We start with a 123-residue nanobody and its target, a bacterial OsmC family peroxiredoxin. The starting design has no settled position on that target.

The target sequence: MEDPVSQDKIETIRSSSSGVLGRARNTARGVTVAFDSSSRPQADALTNSEAFLAAVSSCGVTLIEMHAKDTGVPLAGMDVTIEGTRTAAEPNRFARVSMTFELAGVSQTQAESLIETYRQR

The starting nanobody: QVQLVETGGGLVQAGGSLRLSCVASGGDVSLINMGWFRQAPGKERDFVAGIFALSGNIYYQDSVKGRFTISRDNAKNTVYLQMNSLKPEDTAVYYCKAGGRYKLDKPERYEVWGRGTLVTVSS

Backbone model:
């Protein structure tokens, strides 16, 4: 009997019909959030492609804030704007993803250092 | 090119109020991140409050939360700092700042600062 010592971590989410066309429910660890088809956005849910972009930008926020805490940098808050561009020739994937960071309470040097930490990931 | 002019500083007794104004020219405050910083004698410049252009989100240093309010008037191209319940430790030169947007591939080139306005809070 051999335990896998390491440690592969499996993260699981279940996506289900919501009863509303173009909207799915997505559940992990008892938390549920709705996403809409990217072709059929509705008022109170992100689309699937927005959720993908949000995961990337949310990682930016959480990693930078944790790093600022760990290093004593006085970050008062931050926003990240992420934009995904699809070309007409290949509309089923992002041709470019850009991220813009806005950090409050830090010098330009501190801001650049915090952002570089995220970039190294 | 954005230029910033702060006004509204002065001498006030503890517990009093002041409103600082930062008038921008050469730029649109609705499109630019704006903030207030202060520098007390012998200390480094500290963040006070900021408002982000795209989101409209507002952030405060903990020591001023509940006492200070940042706002903007887009028609006058002006950002305000309303300072209530002032304490002697709020004594500083207050600076308006514009900019501070950073991209992964190339950070913004500059921040712009005003010349500052002195606030003195007497006990």
């Amino acid at each position: 009997m051999e335990d896998p010592v390491s440690q592969d971590k499996i993260e699981t989410i279940r996506s289900s019909s919501s009863g509303v066309l173009g909207r799915a429910r997505n559940t992990a660890r008892g938390v549920t959030v709705a996403f809409d088809s990217s072709s059929r956005p509705q008022a109170d849910a992100l689309t699937n492609s927005e959720a993908f972009l949000a995961a990337v930008s949310s990682c930016g926020v959480t990693l930078i804030e944790m790093h600022a805490k760990d290093t004593g940098v006085p970050l008062a808050g931050m926003d990240v704007t992420i934009e995904g561009t699809r070309t007409a020739a290949e509309p089923n994937r992002f041709a470019r993803v850009s991220m813009t960071f806005e950090l409050a309470g830090v010098s330009q040097t501190q801001a650049e250092s915090l952002i570089e930490t995220y970039r190294q990931r | 090119q954005v230029q910033l002019v702060e006004t509204g500083g002065g001498l006030v007794q503890a517990g009093g109020s002041l409103r600082l104004s930062c008038v921008a020219s050469g730029g649109d405050v609705s499109l630019i991140n704006m903030g207030w910083f202060r520098q007390a004698p012998g200390k480094e410049r500290d963040f006070v409050a900021g408002i982000f252009a795209l989101s409209g989100n507002i952030y405060y240093q903990d020591s001023v939360k509940g006492r200070f309010t940042i706002s903007r008037d887009n028609a006058k191209n002006t950002v305000y700092l309303q300072m209530n319940s002032l304490k002697p430790e709020d004594t500083a030169v207050y600076y308006c700042k514009a900019g501070g947007r950073y991209k992964l591939d190339k950070p913004e080139r500059y921040e712009v600062w005003g010349r500052g306005t002195l606030v003195t809070v007497s006990s």

All the structures and outcomes here come from computation, and none has been measured. Residues are numbered sequentially along each chain, without an antibody numbering scheme. Each step edits the nanobody and is compared with the parent, the best design up to that point.

## Step 1: L104S and R109G

We score L104S with R109G, both in CDR3, and the predicted verdict is beneficial. The binder now has a definite pose. Its Ser104 forms a backbone-to-backbone hydrogen bond with Met99 on a target strand, while Gly109 finds no lasting partner. Shedding bulk may let the loop settle, though we cannot separate the edits. Both carry forward.

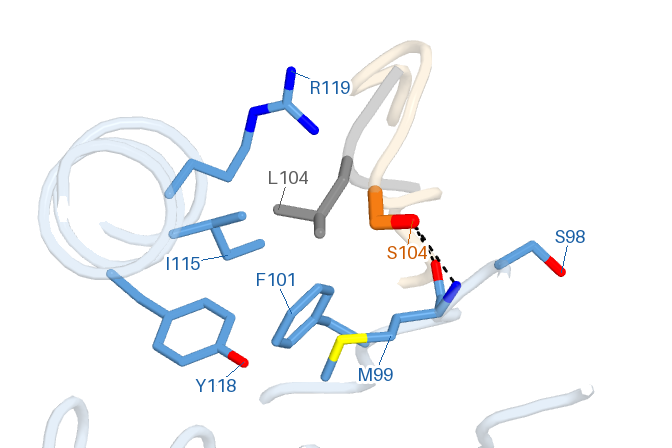
L104S near target Met99, Phe101 and Arg119, with the old side chain gray, the new one orange and target residues blue. These views use one predicted model apiece and draw its polar contacts as dashes; a bond that most other predictions lack is treated as absent in the text.

## Step 2: N57G, R101A and Y110F

Introduced together, N57G, R101A and Y110F improve predicted binding. In CDR2, Gly57 gives up the asparagine's hydrogen bond to target Asp79. In CDR3, Ala101 loses the arginine's salt bridge to target Glu102 and its packing there and against Thr100. Phe110 just grazes target Gln108.

Why accept those losses, and others at binder Asn33, Tyr59 and Gly100? Perhaps because CDR2 fits better: Ala53 gains a backbone hydrogen bond to target Glu102, and Leu54 now rests against target Thr81 and Thr100. All three edits join the parent.

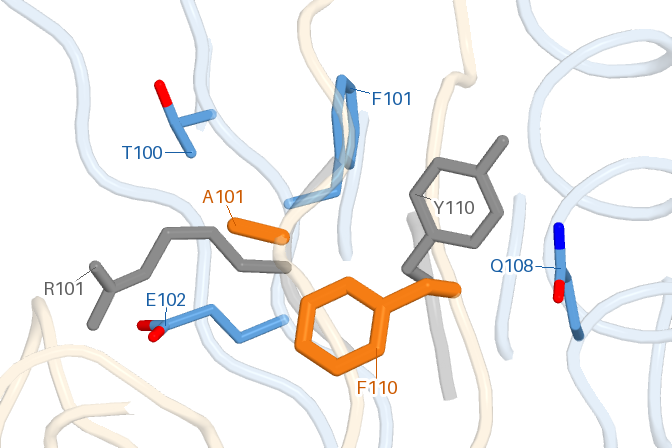
R101A and Y110F with target Thr100, Phe101, Glu102 and Gln108.

## Step 3: L54T, Y59F and F110Q

With L54T, Y59F and F110Q, the modelled bond with the target is far weaker than the parent's. The pose becomes uncertain. Threonine shortens the side chain lying against the target's threonines, and phenylalanine lacks the hydroxyl of binder Tyr59, which hydrogen-bonds to target Asp79 and the Met78 backbone. Either could matter, as could the glutamine. We keep the parent.

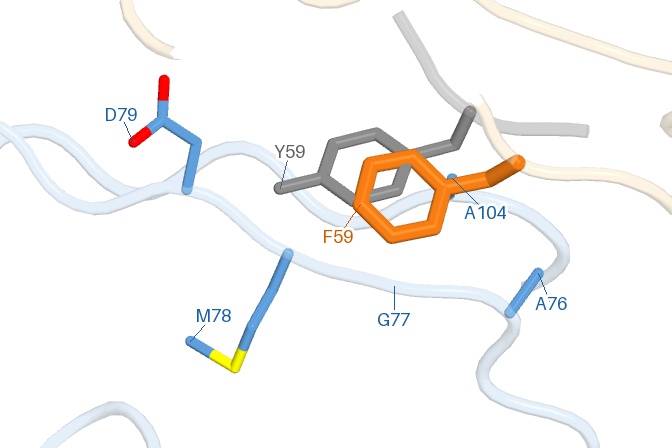
Y59F with target Gly77, Met78 and Asp79.

## Step 4: Y59H

Against the parent, Y59H loses on predicted affinity. Histidine still touches target Gly77, but the packing against Asp79 goes, along with the hydrogen bonds to Asp79 and Met78. The shorter side chain probably cannot reach the polar partners that tyrosine does. Tyr59 stays.

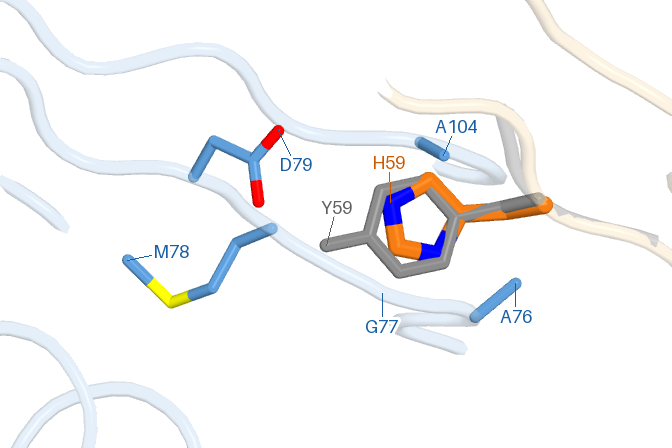
Y59H beside target Gly77, Met78 and Asp79.

## Step 5: G100S

In this model, G100S appears to leave the binder better at binding. Neither glycine nor serine holds a contact with the target at this CDR3 position. Elsewhere, binder Gly109 gains a backbone hydrogen bond to target Glu112, while binder Lys103 loses one to Arg119. Serine may restrict the loop's shape, but the contacts alone don't explain the gain. G100S enters the parent.

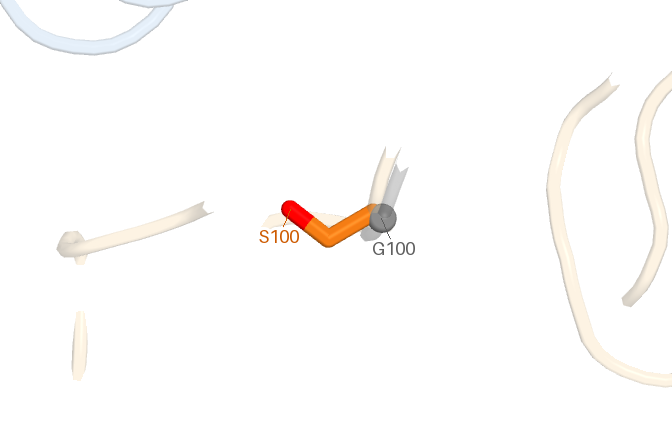
G100S, with no target residue close enough to draw.

## Step 6: F52T, L54K and G109D

For the complex, F52T, L54K and G109D are predicted to reduce affinity sharply. No reliable pose remains. Binder Phe52 had spanned two target strands, touching Met78, Asp79 and Glu102 through Ala104, which threonine is probably too small to do. Lysine adds charge where leucine packed, and Asp109 would sit near the target's acidic Glu112. All are plausible costs, and none is kept.

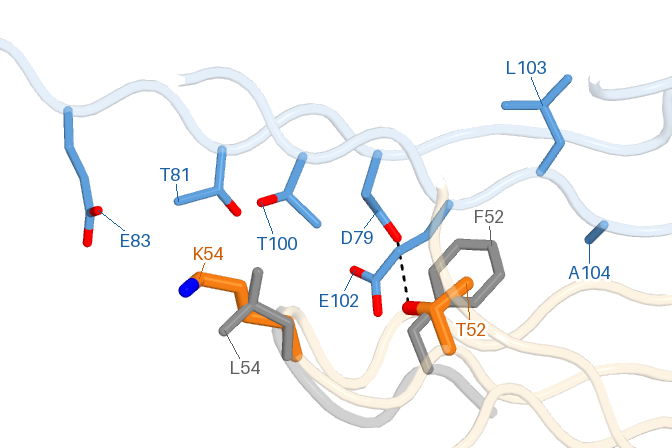
F52T and L54K with target Asp79, Thr81, Thr100, Glu102 and Ala104.

## Step 7: Y102G, S104D and P107D

Next we score Y102G, S104D and P107D, and the computed verdict is strongly detrimental. Binder Gly102 keeps its backbone pairing with target Phe101, but loses the ring that lay against Ala111, Glu112 and Ile115 on the target helix. Asp107 gives up proline's contact with target Arg119, and backbone bonds from binder Gly109 and Glu111 to Gln108 disappear. Asp104 adds contacts around target Met99, apparently too little to offset the looser hold on the helix. The parent stands.

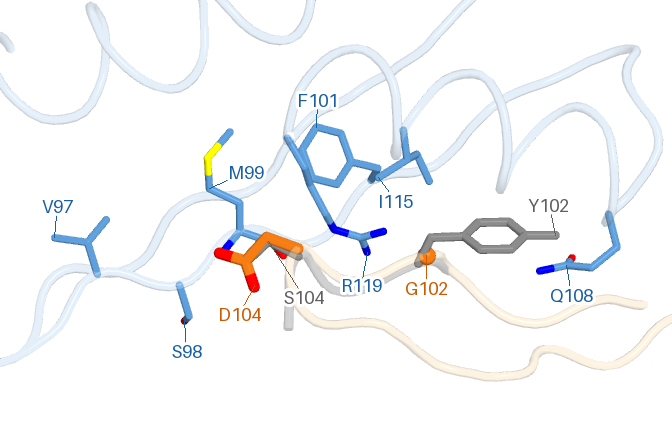
S104D and Y102G with target Met99, Phe101, Ile115 and Arg119.

## Step 8: D28T

On its own, D28T has essentially no effect on predicted binding. This CDR1 position makes no persistent target contact with either side chain, so removing its charge presumably changes little at the interface. We stay with Asp28.

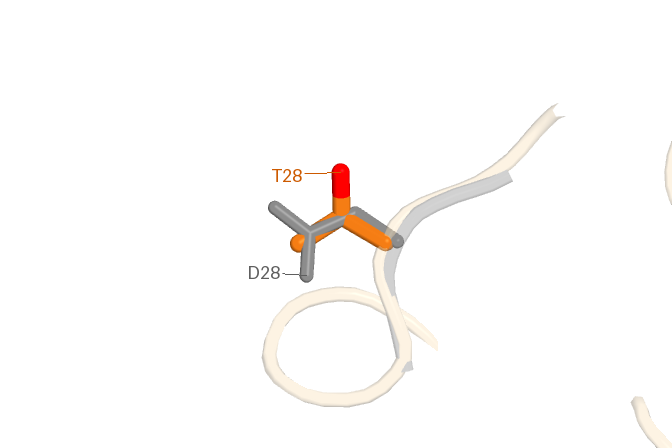
D28T, with no target residue near enough to be shown.

## Step 9: F52I, S104D and E111L

With F52I, S104D and E111L, the predicted bond is much weaker than the parent's. The binder cannot be placed with confidence. Isoleucine is hydrophobic but lacks phenylalanine's broad face, and leucine cannot make the side-chain hydrogen bond from binder Glu111 to the target's Gln108 backbone. Asp104 also adds a charge, so the cause remains unresolved. We drop all three.

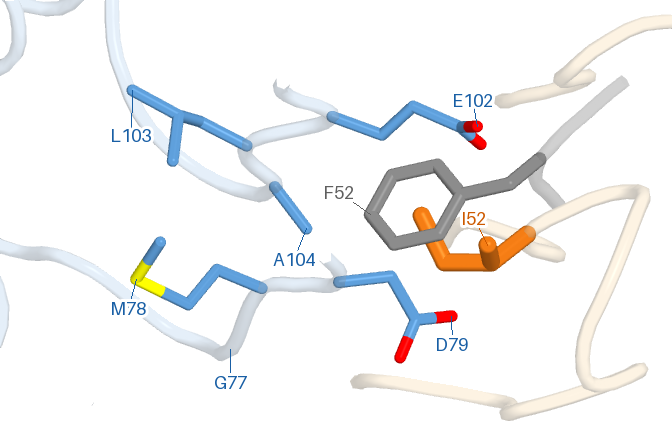
F52I with target Met78, Asp79, Glu102, Leu103 and Ala104.

## Step 10: L54S

Compared with the parent, L54S loses heavily on predicted affinity. Serine preserves the backbone hydrogen bond to target Glu102 but no longer reaches Thr81 or Thr100, and a new contact from binder Ala101 to Glu102 does not compensate. This single edit suggests that leucine's nonpolar bulk matters, probably by covering the threonines' methyl groups. Leu54 stays.

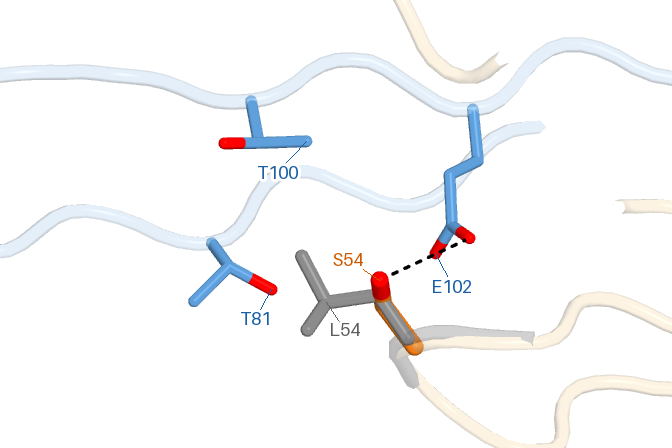
L54S with target Thr81, Thr100 and Glu102.

## Step 11: F52Y, Y102V and F110W

In the model, F52Y, Y102V and F110W leave the binder far worse at binding. Tyr52 keeps target Glu102 through Ala104 but loses Met78 and Asp79. Val102 no longer reaches target Ala111, and Trp110 still only brushes Gln108. Binder Phe47, Ala53 and Tyr59 also lose contacts, though Tyr59 picks up target Ala104. The added hydroxyl may displace CDR2, but it is not tested alone. The parent is unchanged.

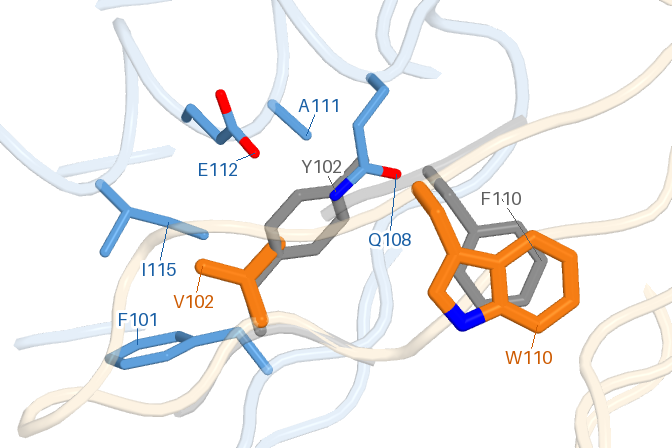
Y102V and F110W with target Phe101, Gln108, Ala111, Glu112 and Ile115.

## Step 12: S55R and F110D

In the complex, S55R with F110D greatly reduces predicted affinity. The pose is lost. Binder Ser55 had hydrogen-bonded to target Asp79 and Glu102. Arginine suits those acids in charge, but may be too long for the space serine fills. Phe110 was only lightly engaged, though an acid there could disturb its loop. Neither edit is kept.

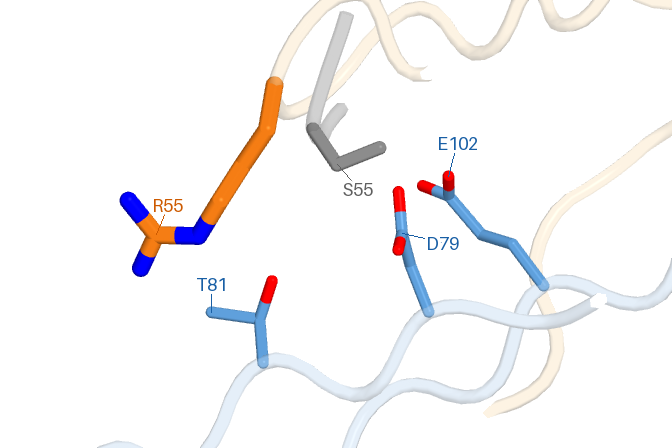
S55R with target Asp79, Thr81 and Glu102.

## Step 13: S55R and F110I

Scoring S55R with F110I gives a predicted verdict of strongly detrimental. Again there is no dependable pose, even with position 110 remaining hydrophobic. That points toward the shared arginine and the loss of serine's close hydrogen bonds, although both variants also remove Phe110. We retain the parent.

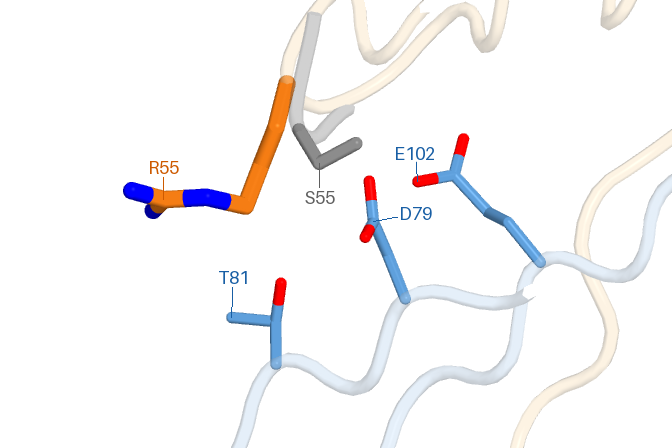
S55R in this variant, beside target Asp79, Thr81 and Glu102.

## Step 14: F52L, Y59H and F110L

Bringing in F52L, Y59H and F110L severely impairs predicted binding. The binder finds no settled position. His59 was already costly alone, and leucine at 52 may further thin the cover over target Met78 and Asp79, which both original rings touch. Leu110's share is unknown. These edits are set aside.

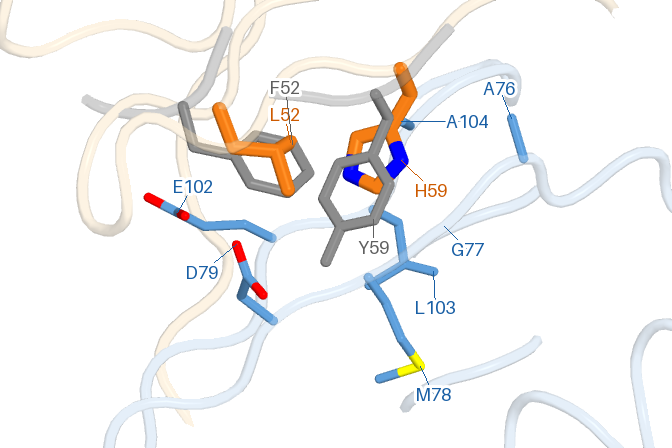
F52L and Y59H with target Gly77, Met78, Asp79, Glu102 and Ala104.

## Step 15: N33Q and F52W

With N33Q and F52W, the computed bond is far weaker than the parent's. The placement is unreliable. Binder Asn33, in CDR1, and Phe52 both lie against target Glu102, and enlarging both may crowd that spot. The parent stays.

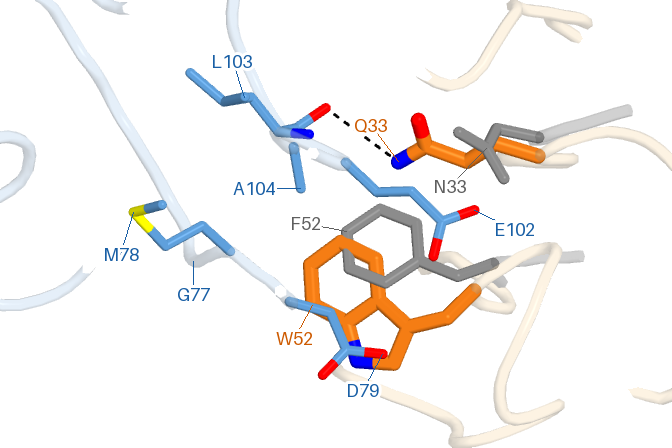
F52W and N33Q with target Met78, Asp79, Glu102, Leu103 and Ala104.

## Step 16: Y59F, Y102L and F110K

Against the parent, the Y59F, Y102L and F110K variant loses badly on predicted affinity. No clear pose emerges. The edits remove the hydroxyl facing target Met78 and Asp79, replace the ring against the target helix, and add a charge near Gln108. Both patches may weaken at once. None carries forward.

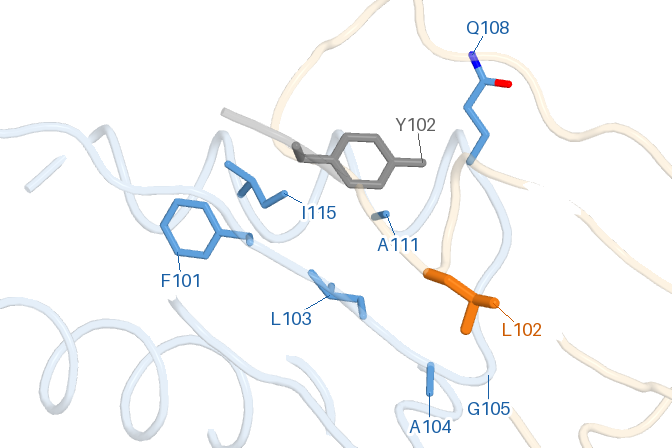
Y102L, with the variant laid onto the parent's pose, near target Phe101, Ala111 and Ile115.

## Step 17: G57N, K103S and S104F

Here G57N, K103S and S104F appear to make the modelled binder much worse at binding. Asn57 regains its hydrogen bond to target Asp79, and Ser103, like lysine, only skims Met99 and Thr100. Phe104 nestles against target Phe101, Ile115 and Arg119, but loses the backbone bonds to Met99 and Arg119.

Binder Leu54 also shifts from target Thr81 toward Glu102, Ser55 loses a hydrogen bond to Glu102, and Pro107 leaves Arg119. The new contacts seem to come at the expense of the existing fit, and we keep the parent.

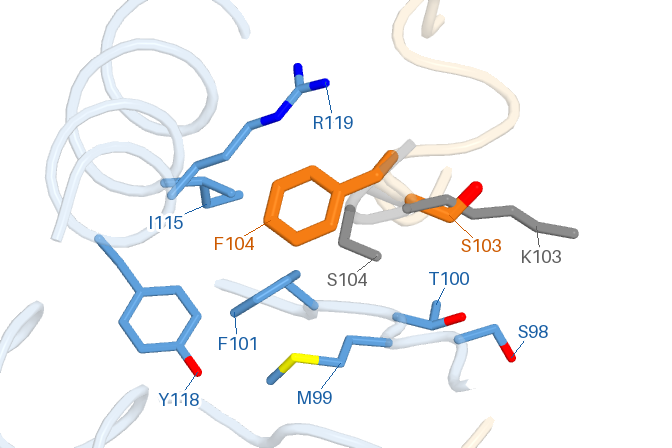
S104F and K103S with target Met99, Thr100, Phe101, Ile115 and Arg119.

## Step 18: A101I, S104R and F110L

For the complex, A101I, S104R and F110L make a strongly affinity-reducing change in the prediction. Ile101 presses against target Thr100, Arg104 keeps serine's backbone bonds, and Leu110 remains marginal. Although binder Tyr102 gains contact with target Gln108, Pro107 leaves Arg119, and Gly109 loses its bonds to Gln108 and Glu112. Added bulk may pull this stretch of CDR3 off the helix. The edits are discarded.

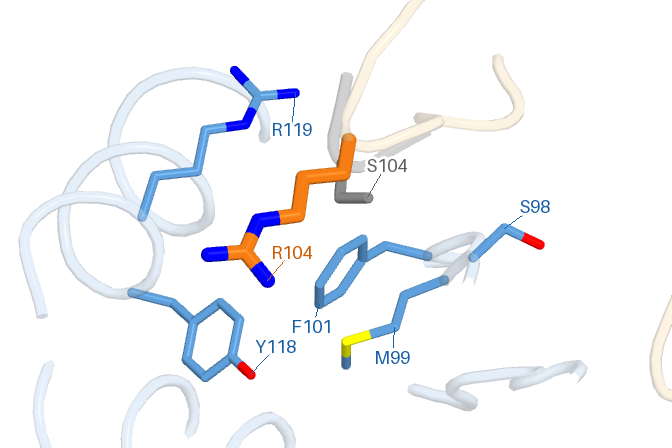
S104R with target Met99, Phe101, Tyr118 and Arg119.

## What this target wants

The best design is the one from step 5, carrying N57G, G100S, R101A, S104 from the L104S edit, R109G and Y110F. Its predicted binding is far better than the start's, with moderate confidence in the interface.

The final nanobody: QVQLVETGGGLVQAGGSLRLSCVASGGDVSLINMGWFRQAPGKERDFVAGIFALSGGIYYQDSVKGRFTISRDNAKNTVYLQMNSLKPEDTAVYYCKAGSAYKSDKPEGFEVWGRGTLVTVSS

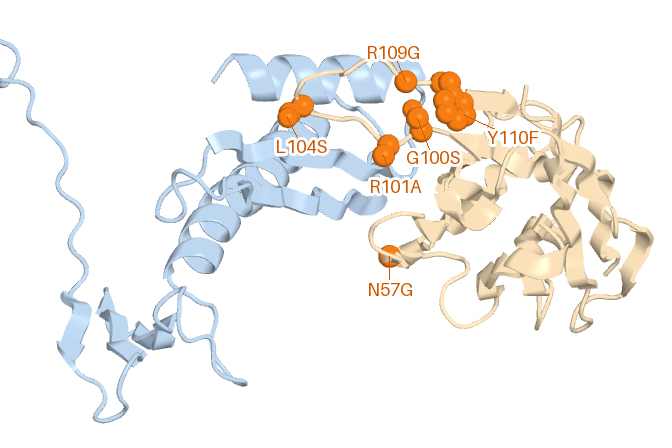
The whole final complex, with the target pale blue, the binder pale orange and side chains that differ from the start as orange spheres.

On the target's strands, the predictions favor a closely fitted CDR2: phenylalanine at binder position 52 spanning the strands, leucine at 54 over Thr81 and Thr100, a small serine at 55 bonding to Asp79 and Glu102, and tyrosine at 59 reaching Met78 and Asp79. Single edits support Leu54 and Tyr59, while the case for the others rests on combinations. Framework Phe37 and Phe47 add packing around target Gly105.

In CDR3, they favor backbone pairing from positions 102 and 104 to target Phe101 and Met99, with Tyr102's ring against the helix. Binder Pro107, Gly109 and Glu111 extend that hold to target Arg119, Glu112 and Gln108. Serine helps at 100, apparently indirectly, and the favored design has small residues at 57, 101, 104 and 109.

The predictions argue against shrinking Leu54 or Tyr59 and, less directly, against replacing the rings at 52 and 102 or crowding 55 and 104. On this surface, a tempting charge pair or an extra contact appears to be worth less than preserving the fit across both strands and helix.